User: The target is protein P-30-like, from Hyloidea.

Target sequence: MYVPPQTSSPEMSSTSPMLLLVGFLLSLPNLNLSAGEKWVAFKENHITSSMVVNCDVVMAGECKEAHSFIHTNASILEKVCQYITGAKNISRSKEFTVSTCEKQQNANTTCSYGEAKVQKGAICLTCRNRKPVEFVKMGSC

Starting minibinder: SRQAQIRFLRAALRELQSKRRSIQDALRTHGNISGDNRRRAQRLLRKVQAAIRAVQRMLRALQ

Folding the sequences together gives this model.
């Protein structure tokens, strides 16, 4: 059975910085992003220096069921993957504080999230080429 | 193909414009938000606005 490409156009193989930005903002999975580019996106999407996350602001422009922010600095997370040369899901037992924005089920017209759920525990990350590239879940992989 | 590129870019433009509106609305509604949360939303808004301009330029070049 033929399955056509779902999210990217073949004519977009030439990558300009602005085309990469468009694909990133629209969450297109088949952009040719390096591990370094994915690490930049990971830092922007999943690492917060704020003590409190305002979910309705940080989730603006998205209507997803859940999204997590790790209260840490980038150098700590980069060290989690520093010895992982391939692509691998890895978990760390160090207790991380994580704020999760969860979509409220009663939103009729717009997505709303309310207060972040704050948890402490291990996290599961995907490493690629020594960089964190994806937040998988709270807990062990 | 050129027509497939145009359809993709038009769909992308509609989604980016919707995302811009959502961020602008959140910033307006939540005027007293903490600095870091507000700065993150403002940074995303700038990126979305730049992407809108880029898509509009690409569409003009194809039409």
């Amino acid at each position: 059975m033929y399955v056509p490409p779902q999210t990217s156009s073949p004519e977009m193989s030439s990558t300009s910085p602005m085309l990469l930005l468009v694909g990133f903002l629209l969450s297109l999975p088949n952009l040719n992003l390096s591990a370094g580019e994915k690490w930049v996106a990971f830092k922007e999407n999943h690492i917060t220096s704020s003590m409190v996350v305002n979910c309705d602001v940080v989730m603006a422009g998205e209507c997803k069921e859940a999204h997590s922010f790790i209260h840490t600095n980038a150098s700590i997370l980069e060290k989690v993957c520093q010895y992982i040369t391939g692509a691998k899901n890895i978990s760390r037992s160090k207790e991380f504080t994580v704020s999760t924005c969860e979509k409220q089920q009663n939103a009729n017209t717009t997505c709303s999230y309310g207060e972040a759920k704050v948890q402490k525990g291990a996290i599961c990350l995907t490493c690629r080429n020594r960089k964190p590239v994806e937040f998988v879940k709270m807990g062990s992989c | 193909s050129r027509q497939a590129q145009i359809r993709f870019l038009r769909a992308a433009l509609r989604e980016l414009q919707s995302k811009r509106r959502s961020i602008q609305d959140a910033l307006r509604t939540h005027g007293n938000i903490s600095g870091d949360n507000r700065r993150r939303a403002q940074r995303l808004l700038r990126k979305v606005q730049a992407a809108i301009r880029a898509v509009q330029r690409m569409l003009r070049a194809l039409q």

Model: All structures and binding changes here are a model's predictions for each variant, not measurements.

User: Is the binder swap R40F something I'd regret ordering, binding-wise?

Model: Probably; predicted binding gets far worse. R40, in the binder's second helix, hydrogen-bonds to the backbone of target E44 and lies against V58 and F69. The variant cannot be placed reliably. Phenylalanine offers no hydrogen-bond donor or charge, so this site likely needs more than bulk. The start remains the working design.

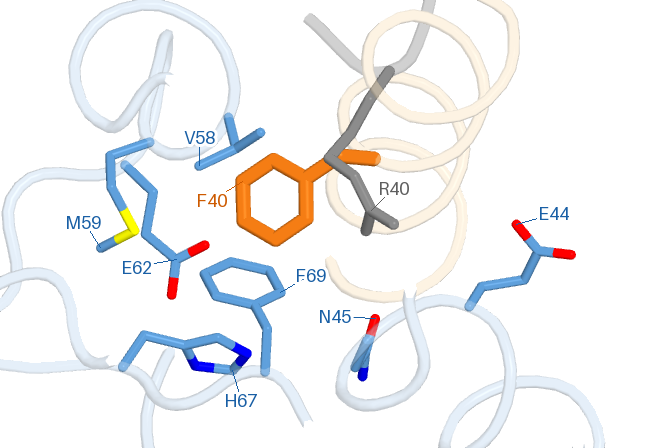
R40F near target E44, V58 and F69, with the old side chain gray, the new one orange and target residues blue. Here and below, any dashes link polar atoms that lie close in one sampled model; some don't hold up in repeat predictions, and the text doesn't count them.

User: Explain whether D36E with L44G gains or loses affinity compared with the working design.

Model: It loses predicted affinity and is dropped. Binder D36 hydrogen-bonds to target S49, while binder L44 grazes target L25 and A60. The variant's position is uncertain. The longer glutamate may overshoot S49, or glycine may loosen the second helix; this step cannot separate the two.

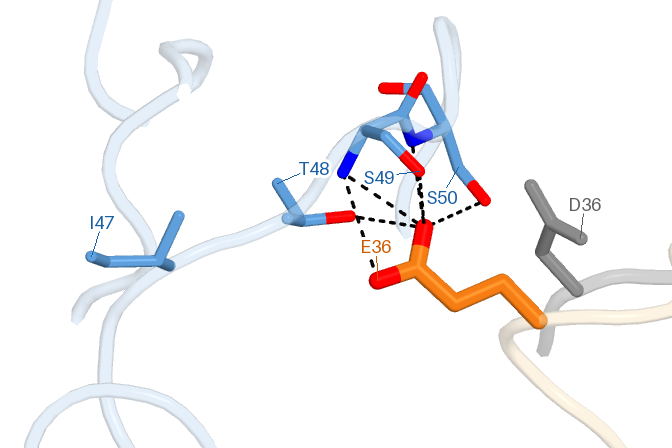
D36E beside target I47, T48, S49 and S50.

User: True or false: H30N changes binding very little.

Model: False; predicted binding deteriorates sharply, so H30 stays. From the loop between the binder's helices, it rests against target D56 and V57. With asparagine, the model finds no dependable arrangement. The smaller amide may be a poor substitute for a flat ring against valine.

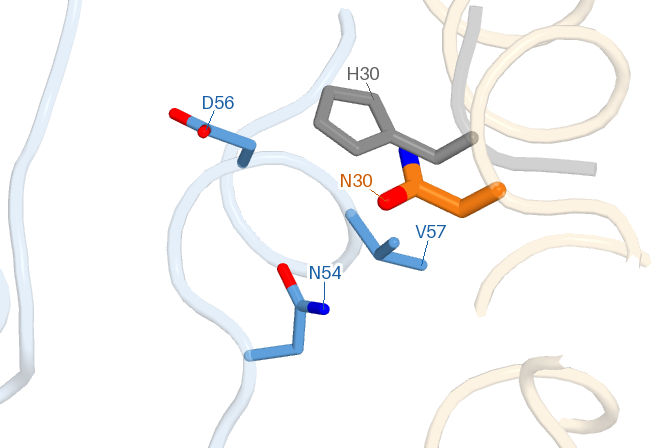
H30N near target N54, D56 and V57.

User: How does I33V compare with the working design in affinity?

Model: It outperforms it by a wide margin in the predictions and becomes the working design. In the binder's loop, I33 touches target N54, whereas V33 meets target V57. Valine is one carbon smaller, and probably benefits from having a nonpolar partner in place of a polar amide.

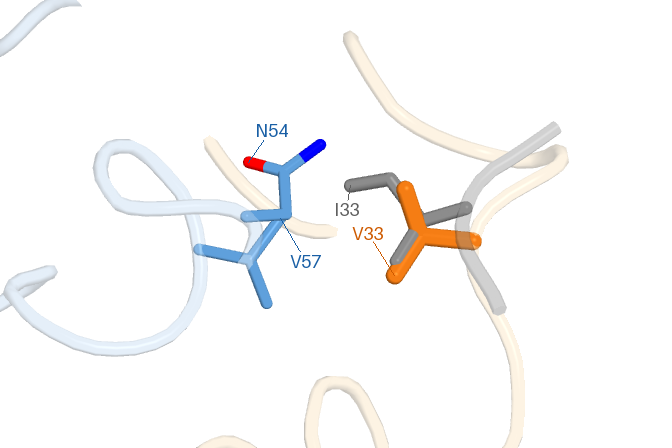
I33V with target N54 and V57.

User: Would I regret ordering A41V with A50K?

Model: Probably; modelled binding is much worse, and neither is kept. In the binder's second helix, A41 just brushes target V57 and A50 has no lasting contact. The variant has no trustworthy placement. A branched valine could crowd the interface, but the lysine could also be responsible.

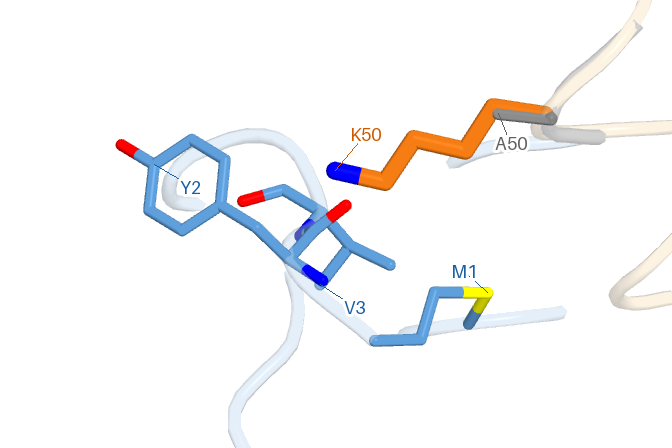
A50K near target M1, Y2 and V3, with the variant laid onto the earlier design's pose.

User: Does Q5K with A41P gain or lose affinity?

Model: It gains predicted affinity, and both swaps enter the working design. Binder position 5, in the first helix, makes no regular contact either way. Binder P41 sits against target V57 and V58, where alanine only skimmed V57. Its compact nonpolar ring plausibly suits those valines, though it is not tested alone.

The binder also shifts. Its A11 reaches target M18, its L16 reaches target V22, and its N37 hydrogen-bonds to target S50 while easing off V53 and N54. Binder S22 loses its bond to the backbone of target G61.

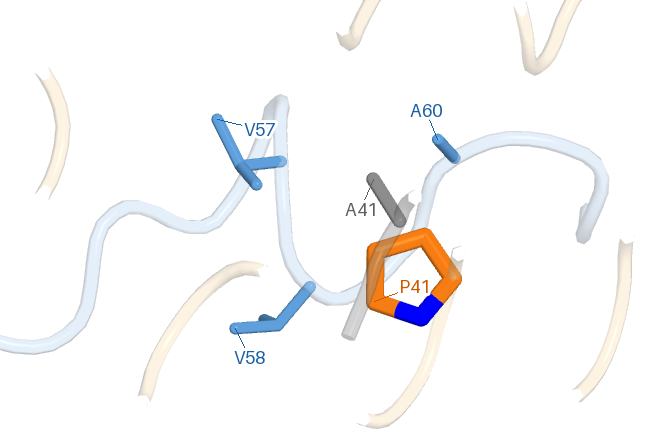
A41P beside target V57, V58 and A60.

User: True or false: H30Y with A51F changes binding very little.

Model: False; computed binding falls steeply, and the pair is discarded. Binder Y30 keeps histidine's contacts with target D56 and V57 and adds a hydrogen bond to D56. Binder F51 presses on target L26, which alanine hardly reached. However, binder A11, L16 and K19 lose contact with target M18, V22 and L26, respectively. The added bulk may push the first helix away, though either swap could be the cause.

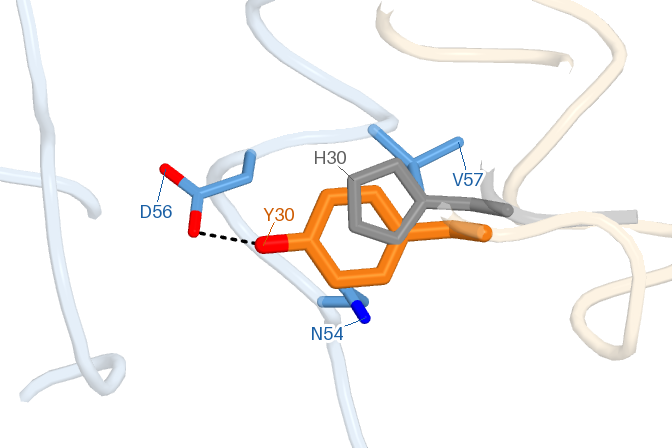
H30Y near target N54, D56 and V57.

User: How does G31P compare with the working design?

Model: It comes out ahead in predicted affinity and is carried forward. Neither residue at this binder loop position keeps contact with the target, so the effect is probably indirect, with proline stiffening a loop that glycine leaves flexible.

Binder N37 regains target V53 and N54, and binder R43 hydrogen-bonds to the backbone of target E44. Meanwhile, binder H30, V33 and D36 give up contacts with target D56, N54 and T48, respectively.

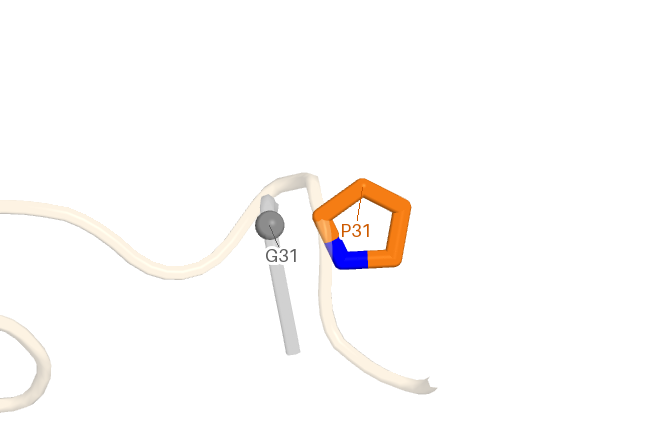
G31P, with no target residue close enough to be drawn.

User: Is K5Q with E15D an order I'd regret?

Model: Not really; predicted binding is about the same, so the working design stands. Along the binder's first helix, Q5 touches target M12 and M18, and L9 also reaches M18. The shorter D15 loses glutamate's contact with target L26. These changes may cancel or matter little. Since position 5 reverts here without an overall cost, the earlier gain may owe more to P41.

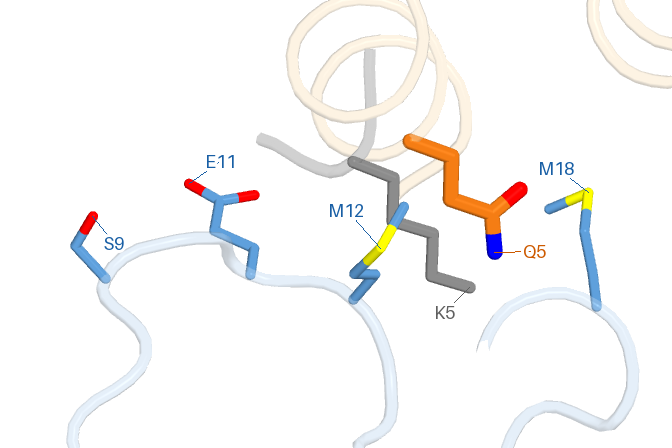
K5Q near target S9, E11, M12 and M18.

User: Explain whether A4V gains or loses affinity.

Model: Neither; modelled affinity is essentially conserved, and A4 stays. Near the start of the binder's first helix, neither side chain holds onto the target, so the extra nonpolar surface seems to have no partner.

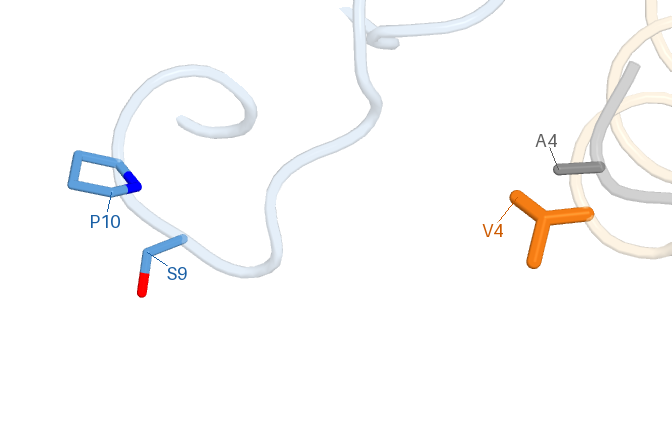
A4V near target S9 and P10.

User: True or false: S22D with V55L changes binding very little.

Model: True, according to the predictions, and neither is adopted. Binder position 22 only skims target A60 and G61, as serine or aspartate. Binder position 55 only grazes target V22, as valine or leucine. Such marginal contacts apparently leave room for a new charge or an extra carbon.

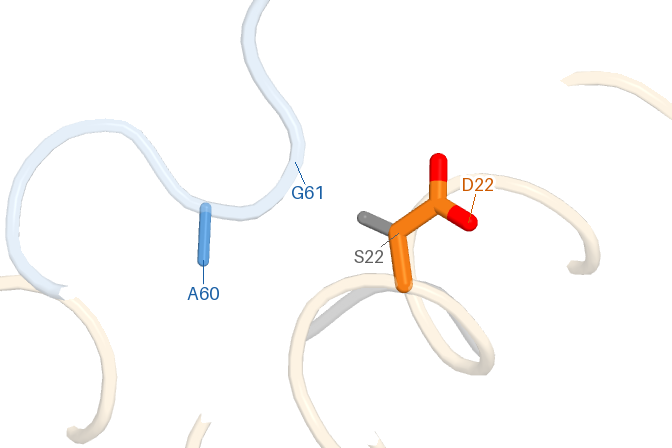
S22D beside target A60 and G61.

User: How does S1A with A4Q compare in affinity?

Model: It closely matches the working design in the model and does not replace it. Both positions lie at the binder's N-terminal end, without persistent target contacts before or after, which probably explains the tolerance.

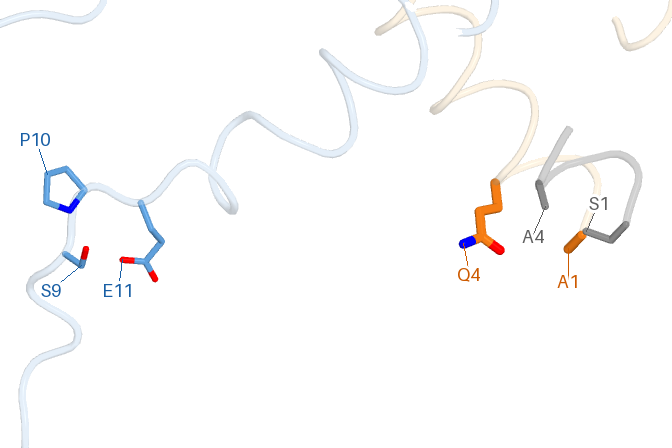
S1A and A4Q near target S9, P10 and E11.

User: Would I regret ordering K19Y with A54S?

Model: Probably; predicted binding is far weaker, so both are left out. K19, in the binder's first helix, hydrogen-bonds to the backbone of target G61. Y19 loses that bond and leans on target V22, while binder F8 picks up target L21. Binder position 54 stays clear of the target with either residue. Losing the lysine's bond is a plausible cause, but the serine cannot be ruled out.

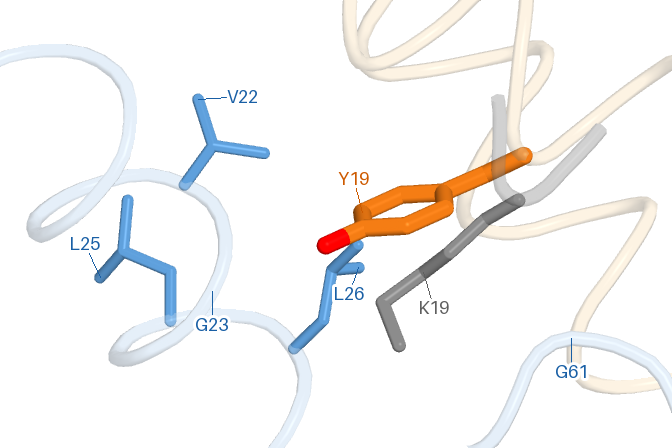
K19Y with target V22, L25, L26 and G61.

User: Does I23F with A54H gain or lose affinity?

Model: It loses a great deal of predicted affinity and is set aside. Binder F23 covers target A60 and G61, as isoleucine does, and binder H54 newly reaches target M18. Binder F8 and K47 gain target L28 and L21, respectively. But binder P41 loses target V58, and binder R43 loses its bond to target E44.

The larger rings may tilt the binder off those sites. Both pairs that replace binder A54 fare badly, so that position could matter, though it is never changed alone.

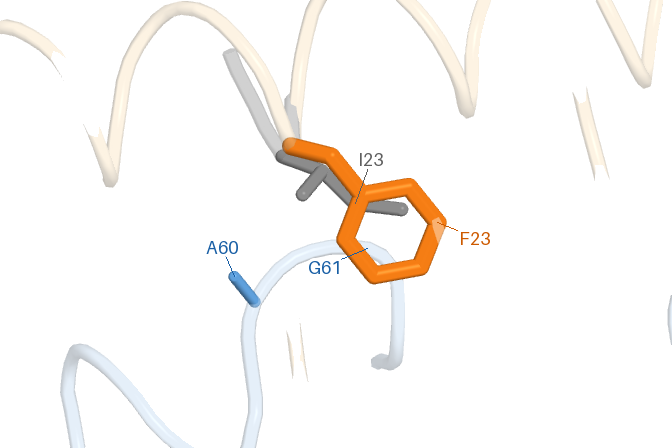
I23F beside target A60 and G61.

User: True or false: N37Q changes binding very little.

Model: True in the predictions, so N37 stays. This binder residue hydrogen-bonds to the backbone of target V52 and N54. Glutamine preserves both bonds, adds one to target S50, and touches S50, V53 and V58.

Binder F8 gains target P17 and L21, and binder E15 gains target M18. In exchange, binder D36, P41 and R43 lose their links to target S49, V58 and E44, respectively. The longer amide seems to trade contacts evenly.

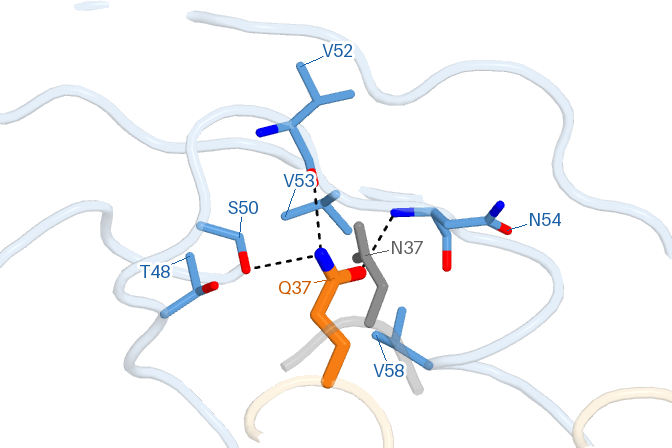
N37Q among target S50, V52, V53, N54 and V58.

User: How does S22N compare with the working design?

Model: Its predicted affinity is about level, and the swap is not kept. Like serine and aspartate, asparagine at binder position 22 makes only glancing contact with target A60 and G61, suggesting that little depends on which small polar residue sits there.

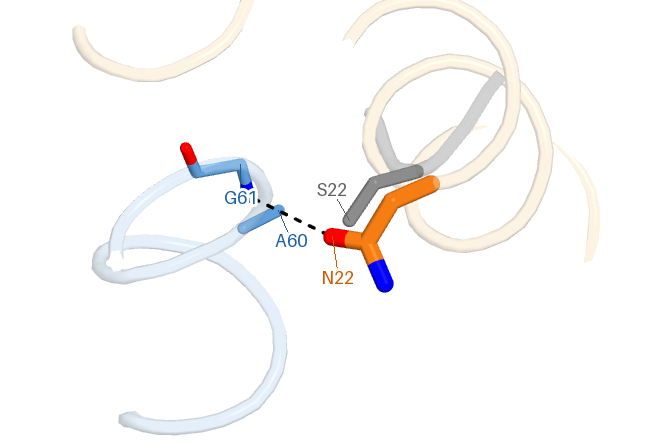
S22N beside target A60 and G61.

User: Which design is best overall, and what does this target want?

Model: The best carries Q5K, G31P, I33V and A41P. It is predicted to bind far better than the start, with a confidently modelled interface.

Final sequence: SRQAKIRFLRAALRELQSKRRSIQDALRTHPNVSGDNRRRPQRLLRKVQAAIRAVQRMLRALQ

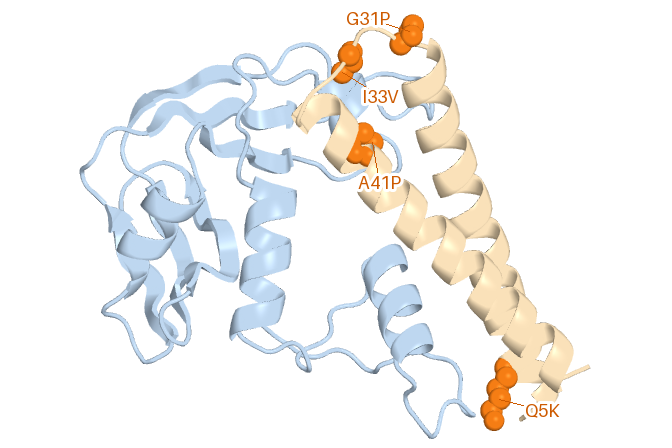
The whole final complex, with the target pale blue, the binder pale orange and side chains that differ from the start as orange spheres.

The predictions favor compact side chains around target V57 and V58: binder V33 and P41, alongside H30. Proline at binder position 31 helps, probably by steadying the loop.

They also favor hydrogen bonding from the second helix. In this design, binder R40 bonds to target N45 and the V58 backbone, forms a salt bridge with E62 and touches F69. An amide at binder position 37, asparagine or glutamine, holds the backbone of target V52 and N54. Binder D36 bonds to target S49, and binder R43 to the backbone of target E44.

Further along, binder K19 bonds to the backbone of target G61, and binder I23 covers target A60 and G61. Binder E15 and L16 meet target L26, and binder M58 meets target M18. Binder positions 1, 4, 5, 15, 22 and 55 tolerate the alternatives tried.

The predictions argue most directly against R40F and H30N. Larger rings at binder positions 19, 23, 30, 51 and 54 also look risky, as do D36E with L44G, A41V with A50K, and A54S, but all of that evidence comes from paired swaps.